Substitutions in a nanobody against a bacterial ubiquitin-like domain-containing protein

Target sequence: MRNIEPLDITATDVTGQNVVNVNALDREMTVRELLESLVPRMRLPPMGNGGRPLTYQARLEREGRHLHSSEVVGEALQTSDRIMLQPTIEAGGC

Starting nanobody: QVQLQESGGGLVQAGGSLRLSCAVSGITFSDYVMIWYRQAPGKQRELVAIIKTNGVTGTADSAKGRFTISRDNTKNTVYLQMDNLKPEDTAVYYCNAPLFEVNYWGQGTQVTVSS

Modelled complex:
Amino acid sequence: MRNIEPLDITATDVTGQNVVNVNALDREMTVRELLESLVPRMRLPPMGNGGRPLTYQARLEREGRHLHSSEVVGEALQTSDRIMLQPTIEAGGC
Amino acid sequence: QVQLQESGGGLVQAGGSLRLSCAVSGITFSDYVMIWYRQAPGKQRELVAIIKTNGVTGTADSAKGRFTISRDNTKNTVYLQMDNLKPEDTAVYYCNAPLFEVNYWGQGTQVTVSS
Repeated sequence: MRNIEPLDITATDVTGQNVVNVNALDREMTVRELLESLVPRMRLPPMGNGGRPLTYQARLEREGRHLHSSEVVGEALQTSDRIMLQPTIEAGGC
Repeated sequence: QVQLQESGGGLVQAGGSLRLSCAVSGITFSDYVMIWYRQAPGKQRELVAIIKTNGVTGTADSAKGRFTISRDNTKNTVYLQMDNLKPEDTAVYYCNAPLFEVNYWGQGTQVTVSS
């Protein structure tokens, strides 16, 4: 393979003010594993109103779509991609 | 308290060899991809070689067949063996340790290859 460059992306929260560079991603990890690592590193709230746990999803800017949790990072993302982490609005329990 | 300290640079005649080392402290070294970059005067910094946590390596085309990256996780050290050196290899060589939001750099070691 000629792709020796690290896979580097930018992650933001829904406000756009919490911006984190994400360096040297493991191309074989899943989106689920990526989000599990990013949520605490970006200090995103683990709980919503009423103390319910939040689940986060990633929106890929380049493709205008949400990533499925089982997608593989190296297949779904490219260097310089931007993703937005947002809580899932499943509304379970309102 | 994170330190990346390069060593092993110097002046060498064309065709010669050098072995660069980068000793790392203050992090869990085995979790980091390690990268050697170089920057020649007036040029952009370029990737020379990369070694992943699982030991898989990559080398830039300009150094392929001549440079070999390796790591020793017991010594928290990454190496760059440089053989058959050419004047165009003259540069400051930097080691780099990126992981998620973190991106640590050494201060660099000068390599000068005379013709």

The site on this bacterial protein includes a strand (V20 to N23), helical residues (I4, L34, S37, L38, R41, M42) and loop residues (E5, P6, A24, L25, M29). Numbering is sequential along each chain, with no antibody scheme.

The binder's CDR3 loop meets the strand and its surroundings, while binder I35, L47 and I50 cover target I4 and P6. Structures and outcomes alike are computed, with each effect drawn from comparing predicted complexes rather than from measurement. Each variant is made from, and compared with, the reference: the best binder so far.

1. Would P to I at position 98 and L to H at position 99 make the complex more or less stable? Result: Much less stable, in prediction. In the reference, P98 rests on target A24 and L99 grazes target N23. The variant has no reliable pose; losing proline's rigidity may unsettle CDR3.

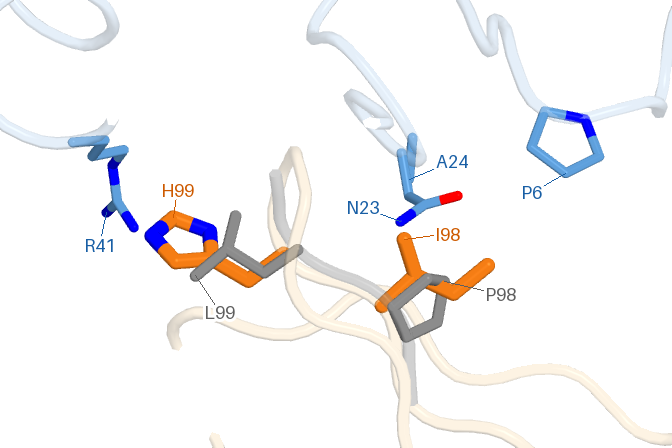
P to I at position 98 and L to H at 99, overlaid on the reference pose, with old side chains gray, new ones orange and target P6, N23, A24 and R41 blue. Only one of the repeated predictions is pictured each time, with dashes for its possible hydrogen bonds; the discussion ignores those that don't recur across predictions.

2. Is binding better or worse with L to K at position 99 and F to L at position 100? Result: Predicted binding is far worse. Binder F100 nestles among target V22, L25, S37, L38 and R41. Leucine may underfill this pocket, though the variant's placement is uncertain.

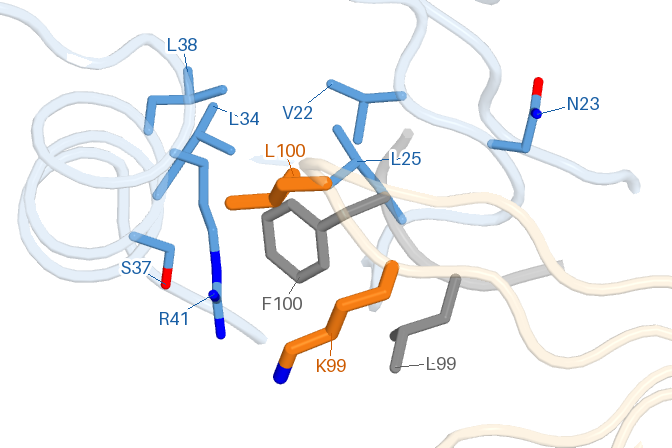
L to K at position 99 and F to L at 100, near target V22, L25 and L38.

3. Do I to R at position 50 and F to W at position 100 strengthen binding? Result: Yes, predicted binding strengthens, and this becomes the reference. Binder R50 still lies against target I4. W100 keeps phenylalanine's contacts, including backbone hydrogen bonds to target N23, and also reaches target M29 and L34. The larger ring plausibly fills the pocket better, though neither substitution is tested alone. Binder V102 gains a backbone hydrogen bond to target N23, binder V33 leaves target A24, and binder K52 no longer sits near the like-charged target R27.

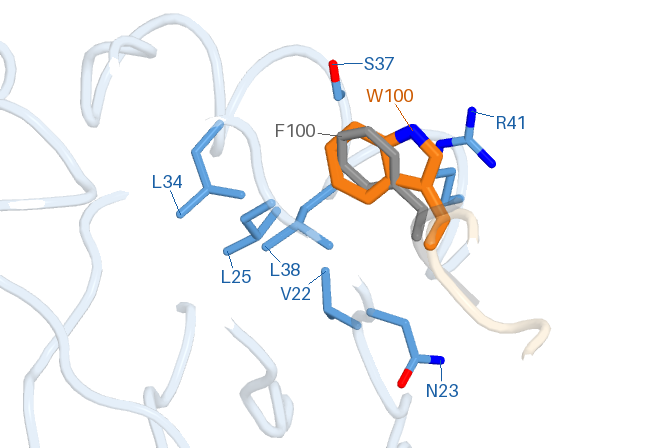
F to W at position 100, among target V22, L25, L34 and L38.

4. With R to S at position 50 and N to F at position 103, is the complex more or less stable? Result: Far less stable, as modelled. No dependable pose emerges. Serine may be too short to replace arginine against target I4, and phenylalanine may suit the polar target N23 less than asparagine does.

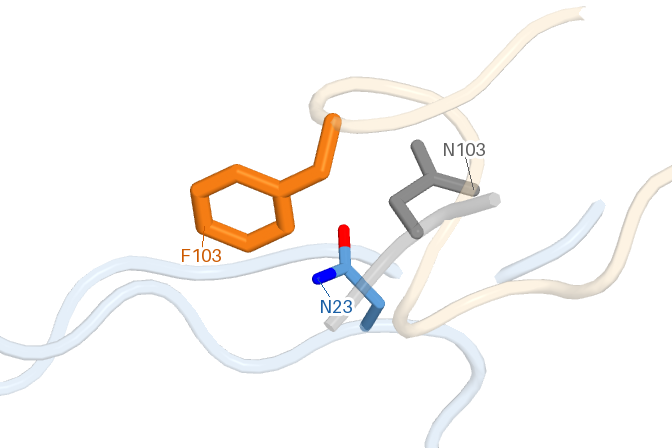
N to F at position 103, overlaid on the reference pose beside target N23.

5. Does a variant with W to F at position 100 and E to D at position 101 bind better or worse? Result: Worse; predicted binding drops. Binder D101 preserves the salt bridge to target R41, and F100 keeps the backbone hydrogen bonds but loses packing against target V22, M29, L34 and L38. That points toward ring size without isolating it.

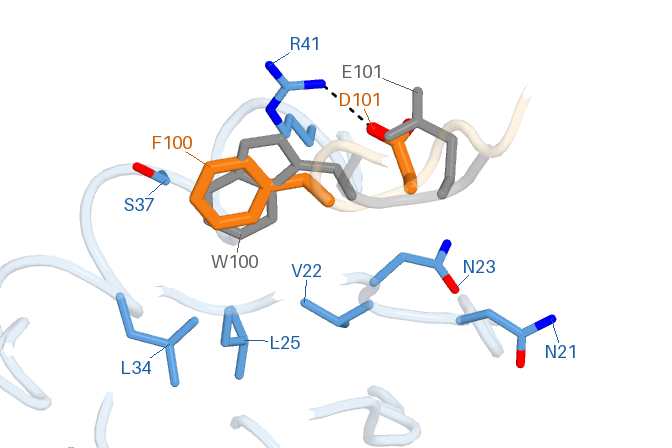
W to F at position 100 and E to D at 101, near target V22, L34 and R41.

6. Do I to V at position 35 and T to D at position 59 strengthen binding? Result: No, computed binding is much weaker. Shortening binder I35 removes its steady contact with target P6. Binder residue 59 still only brushes target I4, but now brings a charge near that hydrophobic side chain. Either could contribute.

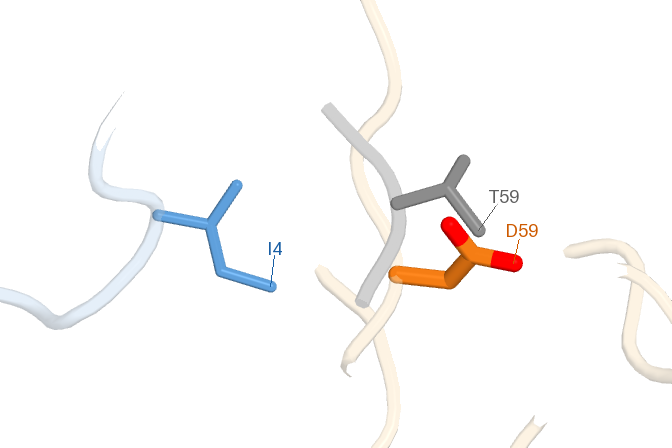
T to D at position 59, beside target I4.

7. Would G to D at position 58 and E to R at position 101 raise or lower the complex's stability? Result: Predicted stability falls sharply. Binder G58 skims target I4, while E101 pairs with target R41. The new pose is uncertain, but arginine could turn that attraction into repulsion.

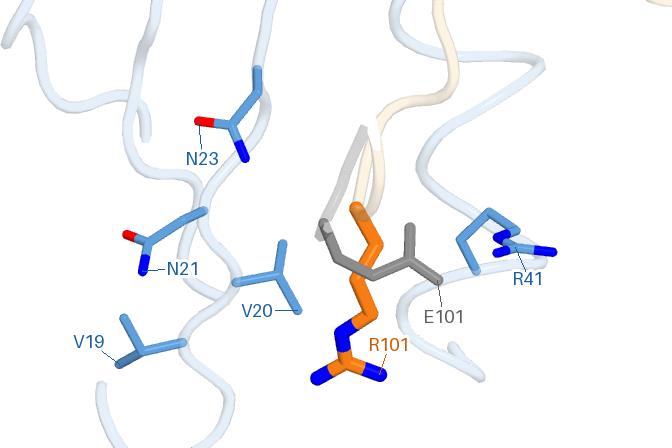
E to R at position 101, near target V20 and R41.

8. Is binding better or worse with W to S at position 100 and N to Y at position 103? Result: Far worse, in prediction. The variant cannot be placed reliably. Serine probably leaves tryptophan's pocket mostly empty, and tyrosine may crowd target N23.

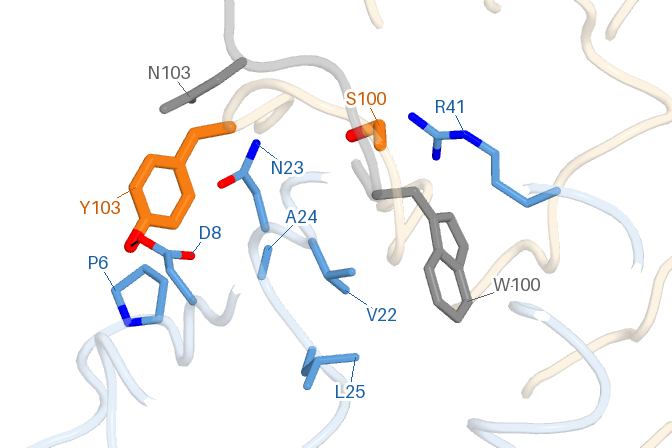
W to S at position 100 and N to Y at 103, near target V22, N23 and L25.

9. Do R to P at position 50 and L to D at position 99 tighten binding? Result: No, modelled binding weakens greatly. With no trustworthy pose, the causes are guesses: proline may distort the binder strand facing target I4, and aspartate adds charge at the interface's edge.

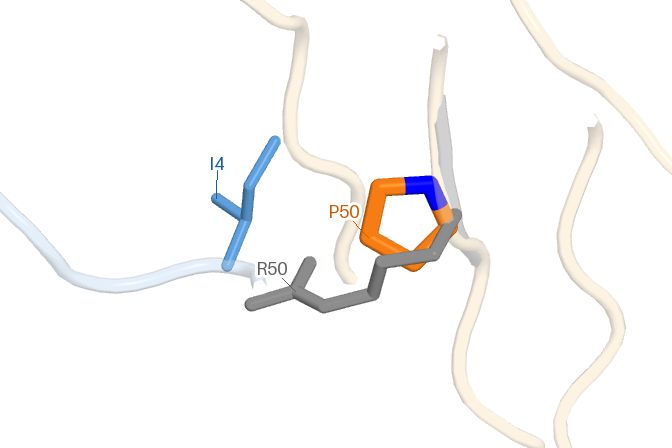
R to P at position 50, overlaid on the reference pose beside target I4.

10. Would R to I at position 50 and E to L at position 101 make the complex more or less stable? Result: More stable, in prediction, and both carry forward into the reference. Binder I50, the starting residue, keeps the contact with target I4. L101 gives up the salt bridge and packs against target V20, V22 and R41, while binder P98 adds contact with target N23. Covering the two valines may be worth more than an exposed charge pair, though position 50 could also contribute.

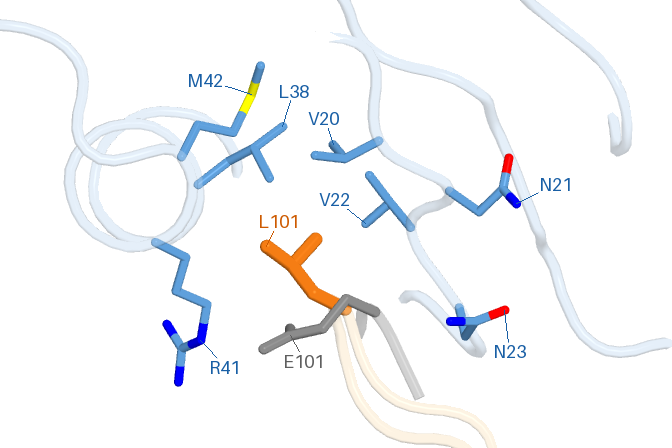
E to L at position 101, among target V20, V22 and R41.

11. Does a variant with I to D at position 50 and L to E at position 99 bind better or worse? Result: Much worse, as computed. Its contacts are unresolved, but aspartate seems a poor replacement for isoleucine against target I4, since burying a charge is costly.

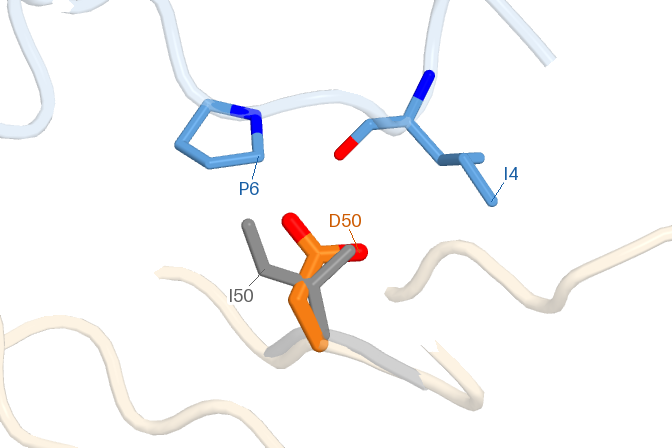
I to D at position 50, overlaid on the reference pose near target I4 and P6.

12. Do G to A at position 58 and N to R at position 103 strengthen binding? Result: No, predicted binding is far weaker. The pose shifts, and binder residue 58 loses its light touch on target I4. Where N103 sits against target N23, arginine only grazes target P6, D8 and N23, suggesting a poorer fit.

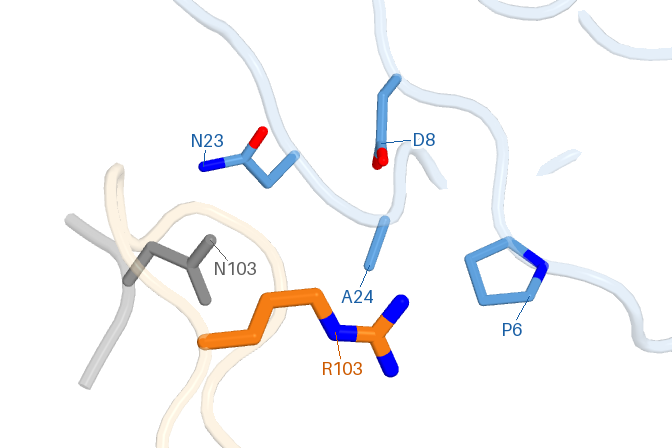
N to R at position 103, near target P6, D8 and N23.

13. With P to I at position 98 and V to I at position 102, is the complex more or less stable? Result: Much less stable, as modelled. Binder P98 contacts target N23 and A24, and V102 makes a backbone hydrogen bond to N23. No convincing pose remains, perhaps because the loop changes shape.

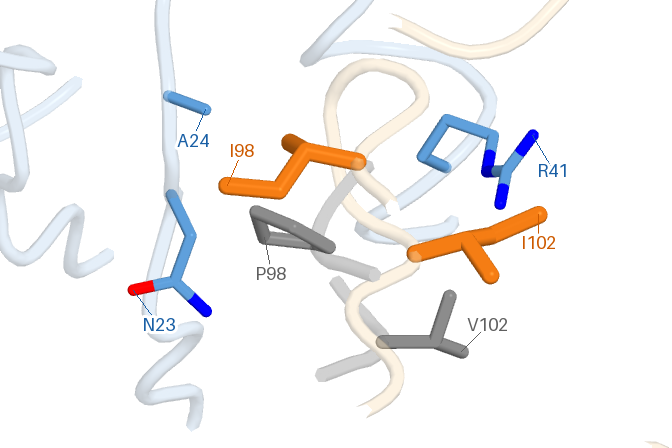
P to I at position 98 and V to I at 102, near target N23 and A24.

14. Is binding better or worse with P to G at position 98 and N to S at position 103? Result: Predicted binding drops steeply. The placement is unreliable. Glycine may loosen CDR3, and both smaller residues offer less surface to target N23.

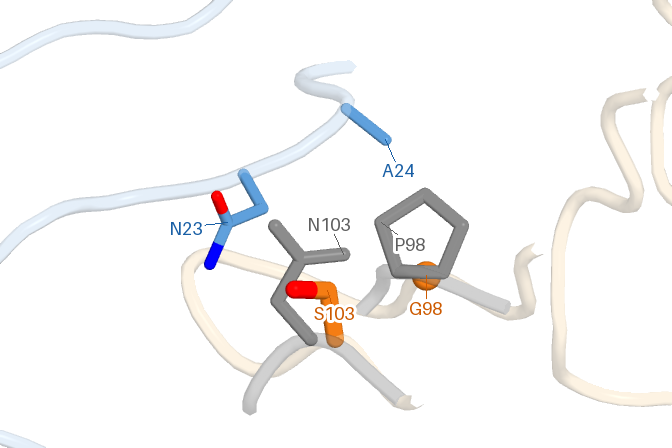
P to G at position 98 and N to S at 103, overlaid on the reference pose near target N23 and A24.

15. Do I to V at position 50 and W to E at position 100 strengthen binding? Result: No, it is expected to be far weaker. No clear pose emerges. Valine trims the side chain facing target I4, but the likelier problem is a charge replacing tryptophan in a largely hydrophobic pocket.

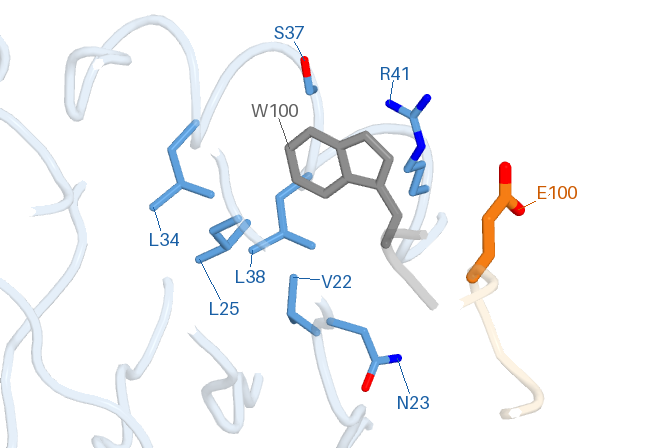
W to E at position 100, overlaid on the reference pose among target V22, L25 and L38.

16. Would L to M at position 101 and N to H at position 103 raise or lower stability? Result: Computed stability is much lower. The new contacts are uncertain. Flexible methionine may cover target V20 and V22 less well, or histidine may fit poorly against target N23.

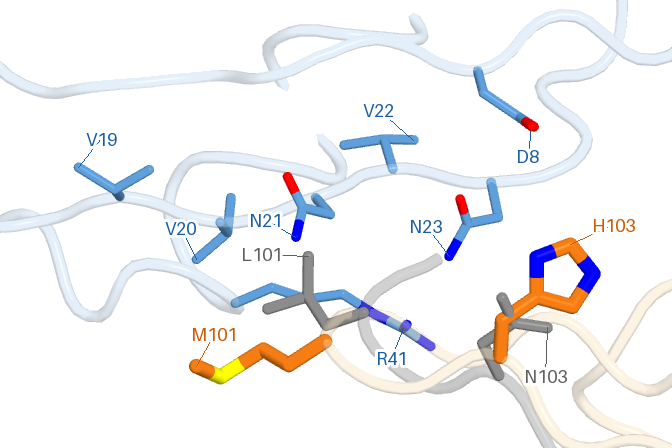
L to M at position 101 and N to H at 103, near target V20, V22 and N23.

17. Does a variant with I to N at position 50 and L to I at position 101 bind better or worse? Result: Far worse, in prediction. There is no reliable pose to explain why. Asparagine may be a poor partner for target I4, and isoleucine's branching may spoil the fit against target V20 and V22.

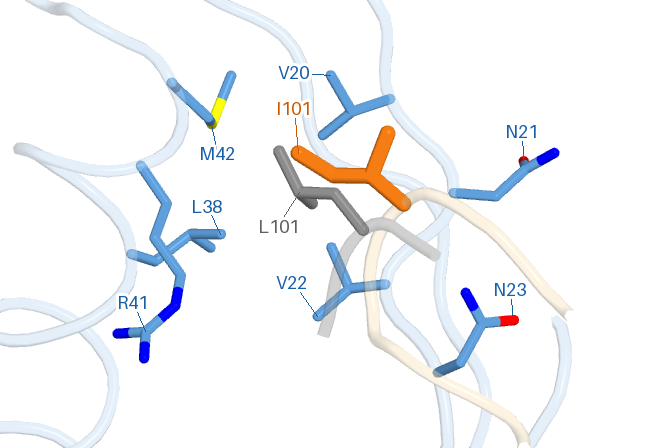
L to I at position 101, overlaid on the reference pose near target V20, V22 and R41.

The best design overall is variant 10: QVQLQESGGGLVQAGGSLRLSCAVSGITFSDYVMIWYRQAPGKQRELVAIIKTNGVTGTADSAKGRFTISRDNTKNTVYLQMDNLKPEDTAVYYCNAPLWLVNYWGQGTQVTVSS

It differs from the start only by F to W at position 100 and E to L at position 101. Together they give far better predicted binding, with a confidently modelled interface.

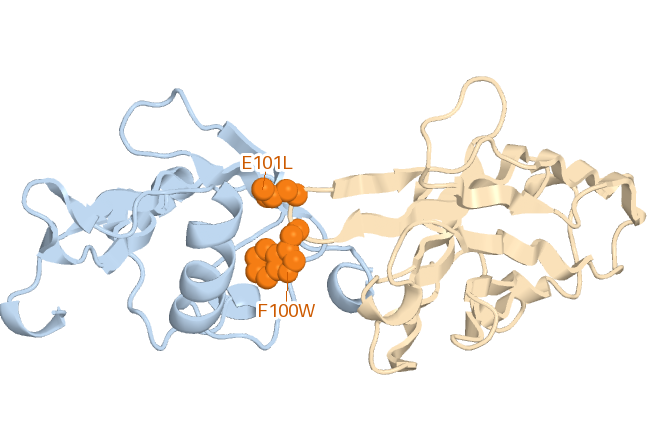
The final complex, target pale blue and binder pale orange, with the substituted W100 and L101 as orange spheres.

So what does this target want? The predictions favor a large aromatic at binder position 100, with tryptophan reaching target V22, L25, M29, L34 and L38, and leucine at 101 against target V20, V22 and R41. Around them, they favor keeping the rigid P98, the small polar N103, and the backbone hydrogen bonds from positions 100 and 102 to target N23. Hydrophobic binder I35, L47 and I50 cover target I4 and P6, although arginine also packs at 50.

The predictions argue against small or charged residues at binder position 100, short polar residues or proline at 50, and replacing P98, L99 or N103. Even variants with methionine or isoleucine at 101 fare poorly. Because the substitutions come in pairs, each warning about a single position remains an inference.